Q: The target is a bacterial glutaredoxin, and the site on it combines an exposed proline and phenylalanine with charged side chains of both signs. How does an antibody Fv cover the oily patch while also satisfying the charges?

The target sequence: MSPLLCYTGEFLVPRIKLYTTKSCPFCIAAKNLLKINNLRFEEIDLTSRAELRLEISTKYNWRTVPLIIIDDKFIGGFDELNRLNNEGRLV

The starting design: VH: QVQLVQSGAEVKKPGASVKVSCKASGYSYLDPDTNWMRQAPGQGLEWMGWIDDNSGKTTYADKFQGRVTFTLDTSISTAYMELSRLRSDDTAVYYCARRQEDMDLIIFAKWGQGTLVTVSS VL: DVVMTQSPLSLPVTLGQPASISCRSSQSLLRYNFFNFLHWYLQKPGQSPQLLIYLASNRHWGVPDRFSGSGSGTDFTLKISRVEAEDVGVYYCMQSLQLPPTFGQGTKLEIK

Modelled complex:
Amino acid sequence: MSPLLCYTGEFLVPRIKLYTTKSCPFCIAAKNLLKINNLRFEEIDLTSRAELRLEISTKYNWRTVPLIIIDDKFIGGFDELNRLNNEGRLV
Amino acid sequence: QVQLVQSGAEVKKPGASVKVSCKASGYSYLDPDTNWMRQAPGQGLEWMGWIDDNSGKTTYADKFQGRVTFTLDTSISTAYMELSRLRSDDTAVYYCARRQEDMDLIIFAKWGQGTLVTVSS
Amino acid sequence: DVVMTQSPLSLPVTLGQPASISCRSSQSLLRYNFFNFLHWYLQKPGQSPQLLIYLASNRHWGVPDRFSGSGSGTDFTLKISRVEAEDVGVYYCMQSLQLPPTFGQGTKLEIK
């Protein structure tokens, strides 16, 4: 039995999605901030994926990483995530 | 890799204008800002401003506001800096540079070779 | 504008010996309690500047590990563990926390 079928009502897609590149300091900081808050996230590594990066940057009109989605809503990058955390609105 | 190639050296008289070109060659997935810096002989580096290669929006350092104009010709991947009402203390090497593409951070990873502008009477 | 002050302005060094360059900013460059928006460039003779260190301590791609950056707030240091002939040139610190980005006066490193 596949794990996805076994847990249909219990298997949750993470509400937070990060688009990142390797060795990006702000991406590392974003992941650490989420981990400290015990928040699960999906990471999509854009390193060496130029076509996907252009597609995502065009979709959200956002040229840099991290590019952060919470509950299917684009919120921006690390500055915006950090602001939500400082305001107590991340958890 | 993206290379930045600037136009050649220029000699100008006080009161004239100069227009320096900066051609980007090679493939770029993102259209980063084109920044302009200058360096007077024996002096340090000075930021003059930038132009957003995508929108064409400009930001000028206060010192150059009213004398400098940045433009783009996207059809040939070329940015331009025009400095008007030249004076002898505008003698400098002028550089174009691009910020690191993947970070929201003003750091200049790619530089043109520089263009010497000499202003003398 | 944020003023960047380097010392020394001239740094003669014996080949193979360490070198240390100091940079001080007129305002703190620390943001998010983690990142210092202070960067280092090298301008070799006859060349354009090249990025060495960003965010105080991160080496740019291709920079040898004998180069290291440290510091926080207003005081920063670039160190070269063993100076090689190719390290000759002028070193600049730059802040990019506030517009306009501003450079230090430069430190000319020479082999004596």

A: Numbering sequentially along each chain, the starting design gathers light-chain F35, F37, Y54 and L55 and heavy-chain L105 around target P25 and F26. Heavy-chain D33 forms a salt bridge with target R63, light-chain R31 forms another with target D79, and heavy-chain D102 pairs backbone to backbone with target V65. All structures and changes in binding here are computed, not measured.

Q: What happens to affinity for the target when light-chain L55->Y is introduced?

A: Predicted affinity falls, so the starting design stays. In CDR-L2, L55 rests against target P25 and F26. A tyrosine may be too bulky there, but this design has no reliably modelled pose to confirm it.

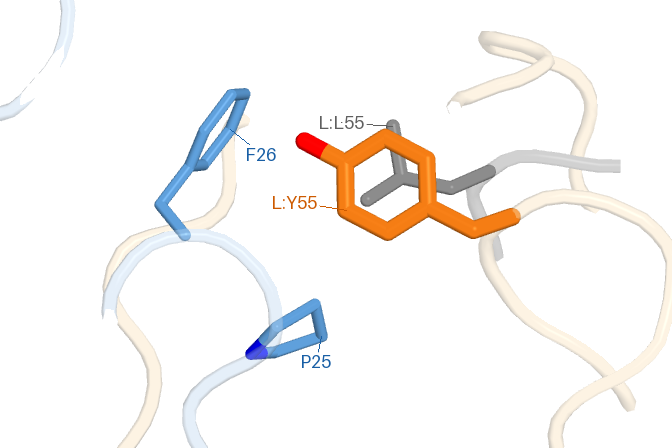
Light-chain L55->Y beside target P25 and F26, with the old side chain in gray, the new one in orange and target residues in blue. These views use one predicted model apiece and draw its polar contacts as dashes; only those that persist from model to model count as bonds in the text.

Q: How would you classify light-chain Y32->W together with F35->L: enhancing, neutral or detrimental?

A: Detrimental, by prediction, and neither is kept. In CDR-L1, Y32 lies against target F78 and hydrogen-bonds to D79, while F35 covers target P25, F26 and A29. The new side chains cannot be placed with confidence, and the loss could come from either mutation.

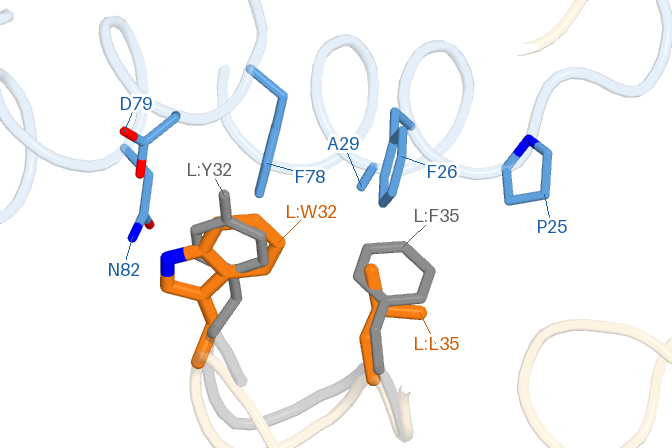
Light-chain Y32->W and F35->L, laid onto the earlier design's pose, with target P25, F26, A29, F78, D79 and N82.

Q: What happens to binding if we go with light-chain N58->L?

A: It is predicted to improve greatly, and this becomes the best design so far. The asparagine in CDR-L2 only grazes target P25, whereas leucine settles against it. Heavy-chain M103 also gains contact with that proline, while light-chain Y54 loses it. A nonpolar side chain probably suits the proline's hydrocarbon ring better than a polar amide does.

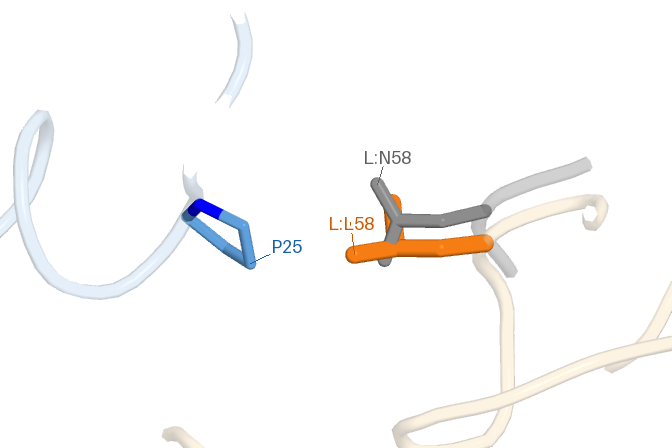
Light-chain N58->L beside target P25.

Q: How does light-chain F37->Y look for binding?

A: Promising: modelled binding improves, and Y37 is carried forward with L58. Both rings at this CDR-L1 position lie against target F26. The added hydroxyl has no evident partner on the target, so the contacts leave the gain unexplained.

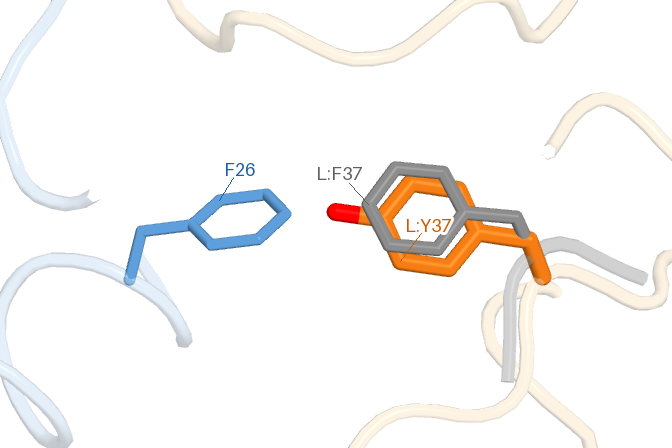
Light-chain F37->Y beside target F26.

Q: True or false: relative to the best design so far, light-chain F35->Y favors binding.

A: False; it is predicted to disfavor binding strongly, so F35 stays. Tyrosine still meets target P25 and F26 and adds a hydrogen bond to the P25 backbone, but it loses A29. Target F26 also loses heavy-chain M103 and gains light-chain Y32. Accommodating the hydroxyl may disturb the nonpolar packing by more than the hydrogen bond repays.

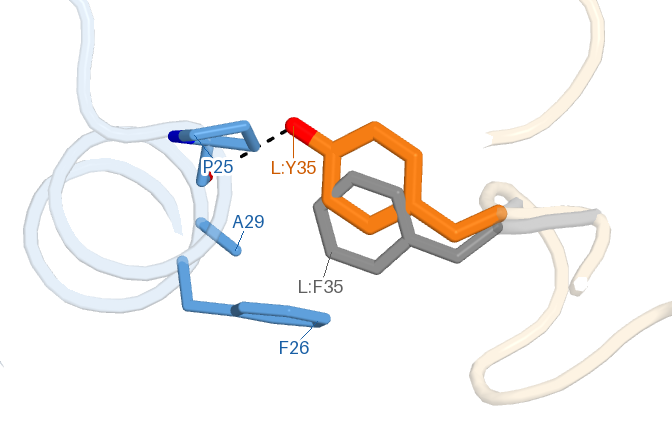
Light-chain F35->Y with target P25, F26 and A29.

Q: With heavy-chain L30->I and M103->V, does the binder hold the target more firmly?

A: No, far less firmly in the prediction, and both are dropped. In CDR-H1, I30 keeps the leucine's contact with target R53 and adds R63. In CDR-H3, V103 keeps target F26 but no longer reaches P25, and light-chain L55 loses target F26. Both new side chains branch close to the backbone, which may fit poorly, but their effects cannot be separated.

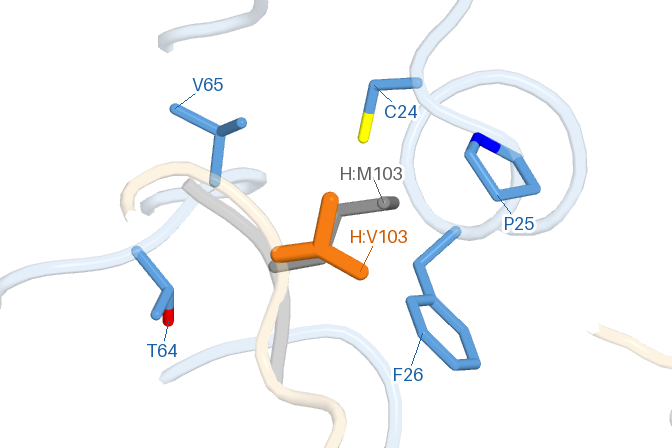
Heavy-chain M103->V with target C24, P25, F26, T64 and V65.

Q: What happens to affinity when heavy-chain M103->L and light-chain R31->K are introduced?

A: Computed affinity holds steady, and the best design so far is unchanged. Where methionine presses on target P25 and F26, L103 only brushes them, along with C24 and T64. K31 trades the salt bridge to target D79 for a faint contact, and light-chain L55 loses target F26. These thinner contacts do not explain the level outcome.

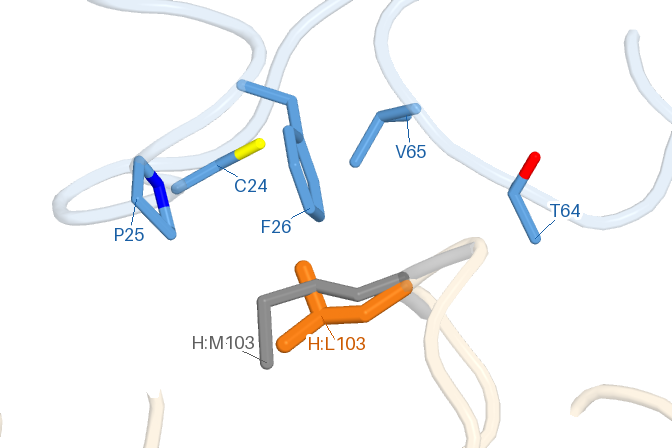
Heavy-chain M103->L with target C24, P25, F26, T64 and V65.

Q: Is light-chain Q98->E enhancing, neutral or detrimental?

A: Neutral, as modelled, and it is not adopted. Neither glutamine nor glutamate at this CDR-L3 position keeps any lasting contact with the target, so the added charge presumably has little to act on.

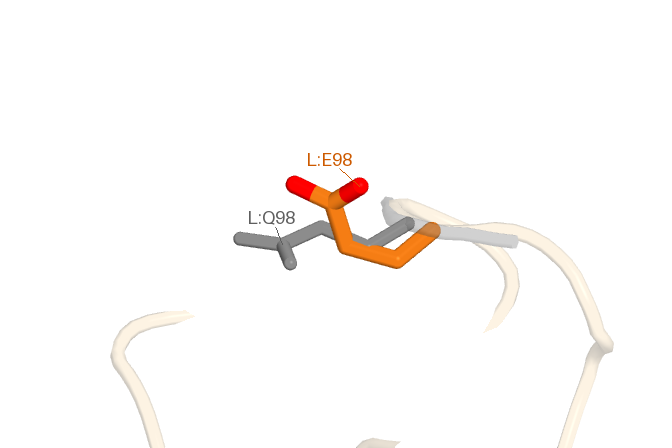
Light-chain Q98->E, with no target residue near enough to draw.

Q: And if we go with light-chain L58->R?

A: Predicted binding gets weaker, so L58 stays. Arginine still lies against target P25, but it brings a charge to a ring that cannot pair with one. Since leucine also outdoes asparagine, this position appears to prefer a nonpolar side chain.

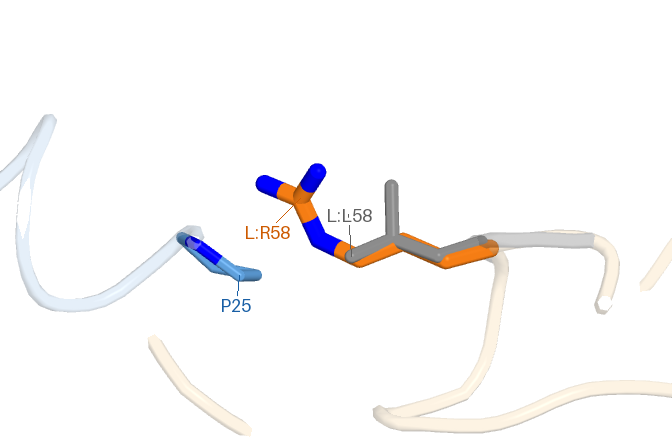
Light-chain L58->R beside target P25.

Q: How does light-chain R31->K look on its own?

A: Unremarkable, with predicted binding about the same, and R31 is retained. The arginine in CDR-L1 forms a salt bridge with target D79, which lysine scarcely reaches. That bridge may be worth little overall, as is common when water competes for both charges.

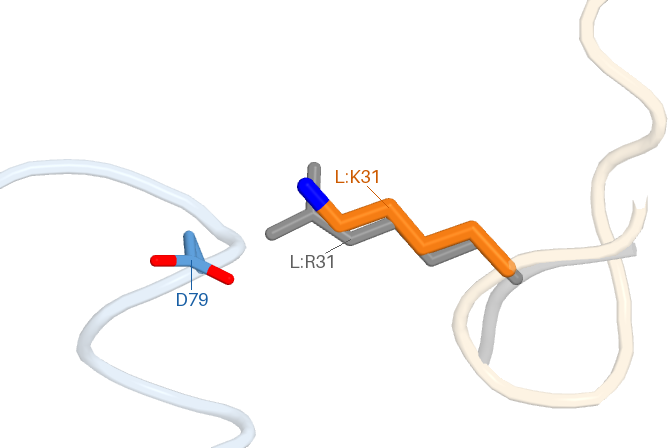
Light-chain R31->K beside target D79.

Q: True or false: heavy-chain D102->H with light-chain R31->H favors binding.

A: False; the pair is expected to disfavor binding and is set aside. In CDR-H3, H102 preserves the backbone hydrogen bond to target V65 and adds packing and a hydrogen bond with R53. H31 loses the salt bridge to target D79, and its neighbors rearrange. Light-chain Y32 gives up its packing on target F78 and N82 and its hydrogen bond to D79, gaining a backbone hydrogen bond with N82, while light-chain N33 takes over contacts with F78 and D79. That reshuffle may be the cost, but neither mutation is isolated.

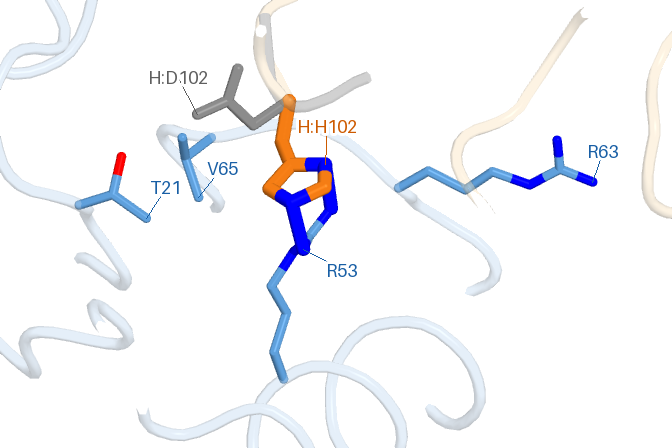
Heavy-chain D102->H with target T21, R53, R63 and V65.

Q: Does light-chain Y37->I give a firmer hold on the target?

A: No, the modelled hold is much weaker, and Y37 stays. Tyrosine lies against target F26, while isoleucine finds no stable contact. Light-chain L55 also loses F26, and light-chain Y32 loses target N82. New contacts from heavy-chain N54, E101 and D102 to target R63, R53 and T21, respectively, do not compensate. The position seems to need the reach and flat face of a ring.

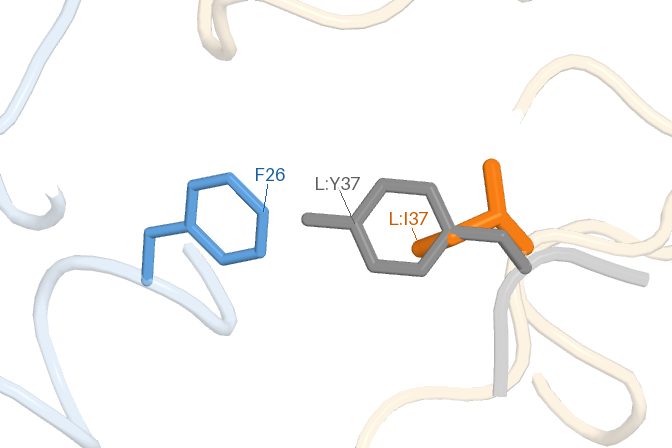
Light-chain Y37->I beside target F26.

Q: What happens to affinity when heavy-chain D33->W is introduced?

A: Predicted affinity holds steady, and D33 remains. This CDR-H1 position exchanges a salt bridge with target R63 for packing against the same arginine. Aromatic rings often sit favorably against arginine, so one interaction may roughly replace the other.

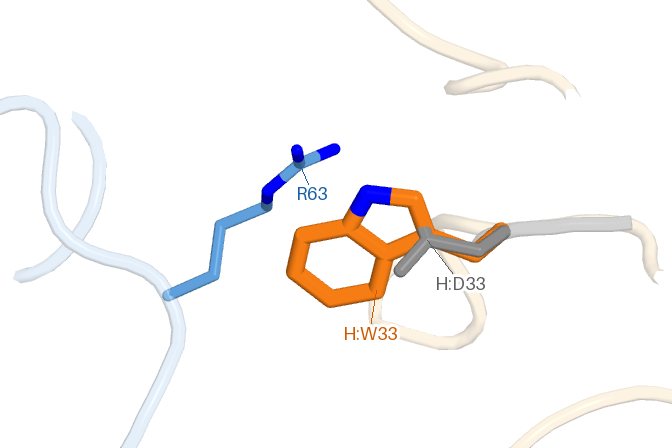
Heavy-chain D33->W beside target R63.

Q: How would you classify heavy-chain M103->L with light-chain F34->I?

A: Enhancing, by prediction, and both enter the best design so far. L103 keeps target F26 but gives up P25. In CDR-L1, F34 lies against target A29 and F78, whereas I34 only skims F78, and light-chain L55 loses target F26. These losses do not account for a gain. The earlier neutral design containing L103 hints that I34 matters, but neither mutation is tried alone.

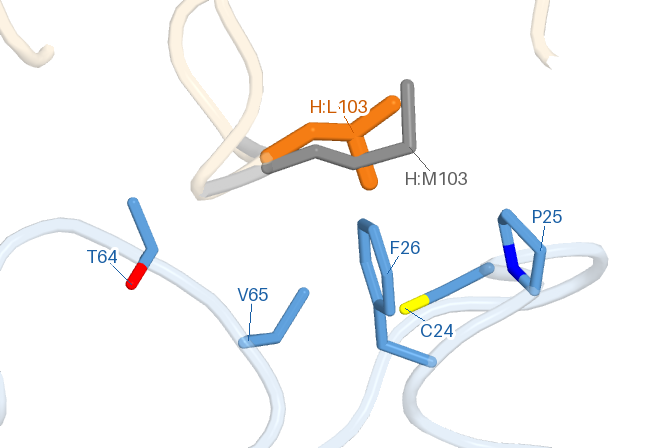
Heavy-chain M103->L among target C24, P25, F26, T64 and V65.

Q: What happens to binding with heavy-chain L30->I and light-chain Y37->F?

A: It is computed to weaken, so neither is kept. In the current design L30 contacts target R63, and isoleucine shifts to R53. F37 meets target F26 just as tyrosine does. The loss agrees with tyrosine's earlier advantage over phenylalanine, although I30 may also contribute.

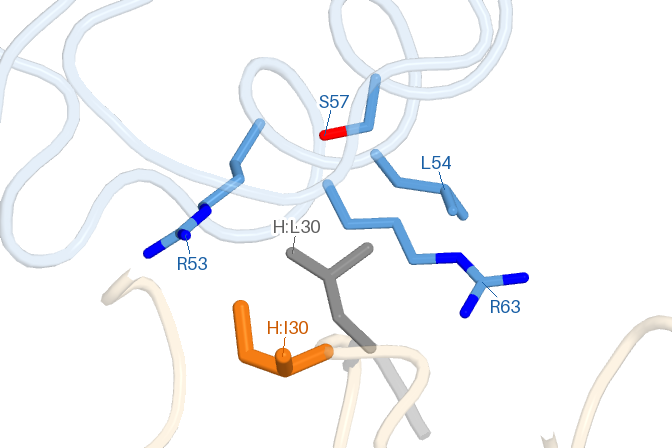
Heavy-chain L30->I with target R53, L54, S57 and R63.

Q: How does heavy-chain D52->E with light-chain Y32->E look?

A: Very poor; predicted binding deteriorates sharply, and both are rejected. In CDR-H2, D52 forms a salt bridge with target R63 that the longer glutamate fails to keep. Y32 covers target F78, D79 and N82 and hydrogen-bonds to D79. E32 hydrogen-bonds to N82 but loses that packing and puts a negative charge near D79. Heavy-chain D104 also ends up near target D79, and light-chain Y37 loses target F26. Repulsion, lost packing and the broken bridge could all play a part.

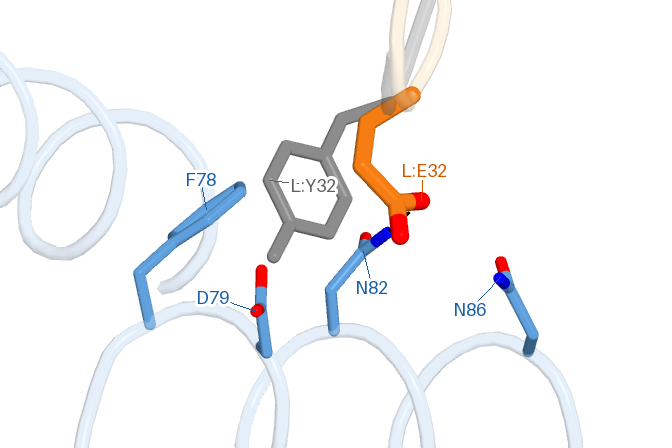
Light-chain Y32->E with target F78, D79, N82 and N86.

Q: True or false: light-chain Y37->W favors binding over the best design so far.

A: False; it disfavors binding in the prediction, so Y37 stays. Tryptophan still lies against target F26, and light-chain L55 even regains contact with that residue, so the contacts offer no clear cause. The larger double ring may simply fit less well.

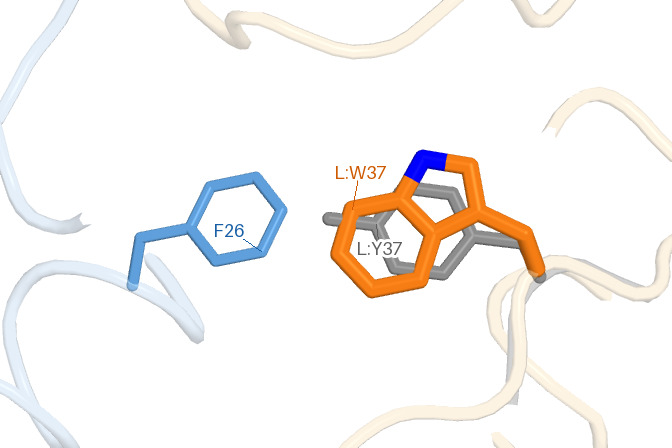
Light-chain Y37->W beside target F26.

Q: With light-chain R31->K in the current design, does the binder hold on more firmly?

A: No, it is expected to hold about as firmly as before, and R31 stays. The salt bridge to target D79 again fades to a marginal contact, while heavy-chain L103 picks up target C24. This again suggests that the bridge contributes little.

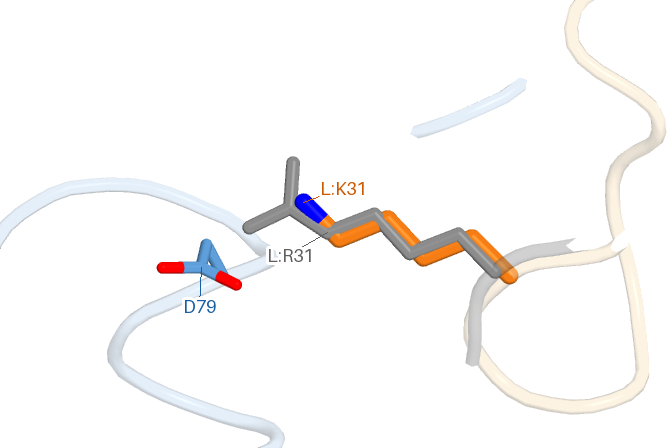
Light-chain R31->K next to target D79.

Q: Which design comes out best overall?

A: The one carrying light-chain N58->L, F37->Y and F34->I with heavy-chain M103->L. It is predicted to bind far better than the starting design, and its interface is modelled with confidence.

Its sequence: VH: QVQLVQSGAEVKKPGASVKVSCKASGYSYLDPDTNWMRQAPGQGLEWMGWIDDNSGKTTYADKFQGRVTFTLDTSISTAYMELSRLRSDDTAVYYCARRQEDLDLIIFAKWGQGTLVTVSS VL: DVVMTQSPLSLPVTLGQPASISCRSSQSLLRYNIFNYLHWYLQKPGQSPQLLIYLASLRHWGVPDRFSGSGSGTDFTLKISRVEAEDVGVYYCMQSLQLPPTFGQGTKLEIK

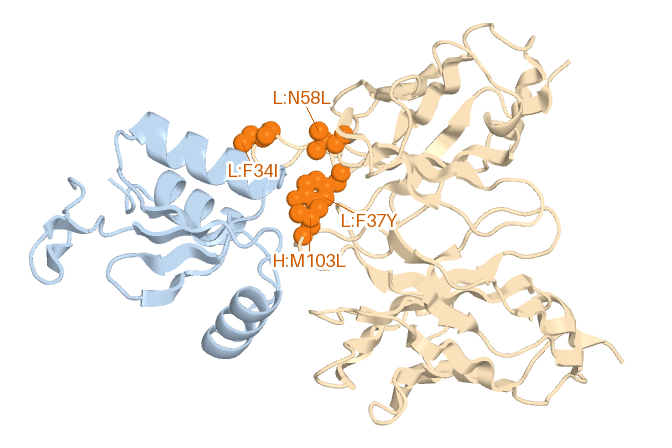
The whole final complex, with the target in pale blue, the binder in pale orange and the side chains that differ from the start as orange spheres.

Q: So what does this target want from a binder?

A: The predictions favor close, largely nonpolar cover over target P25 and F26. That means leucine at light-chain 55 and 58, phenylalanine at light-chain 35 and tyrosine at light-chain 37, with heavy-chain L103 and L105 alongside. Around that patch, light-chain Y32 offers a ring and a hydrogen bond to the target's F78, D79 and N82 surface. Heavy-chain D33 and D52 pair with target R63, and the backbone of heavy-chain D102 pairs with target V65. Some salt bridges are negotiable, since lysine at light-chain 31 and tryptophan at heavy-chain 33 are each tolerated.

On the light chain, the predictions argue against asparagine or arginine at 58, tyrosine at 35 or 55, and isoleucine or tryptophan at 37. With less certainty, because the evidence comes from paired mutations, they also discourage an acidic side chain near target D79 and isoleucine at heavy-chain 30. Each position needs its own judgment: the same added hydroxyl improves predicted binding at light-chain 37 and greatly weakens it at light-chain 35.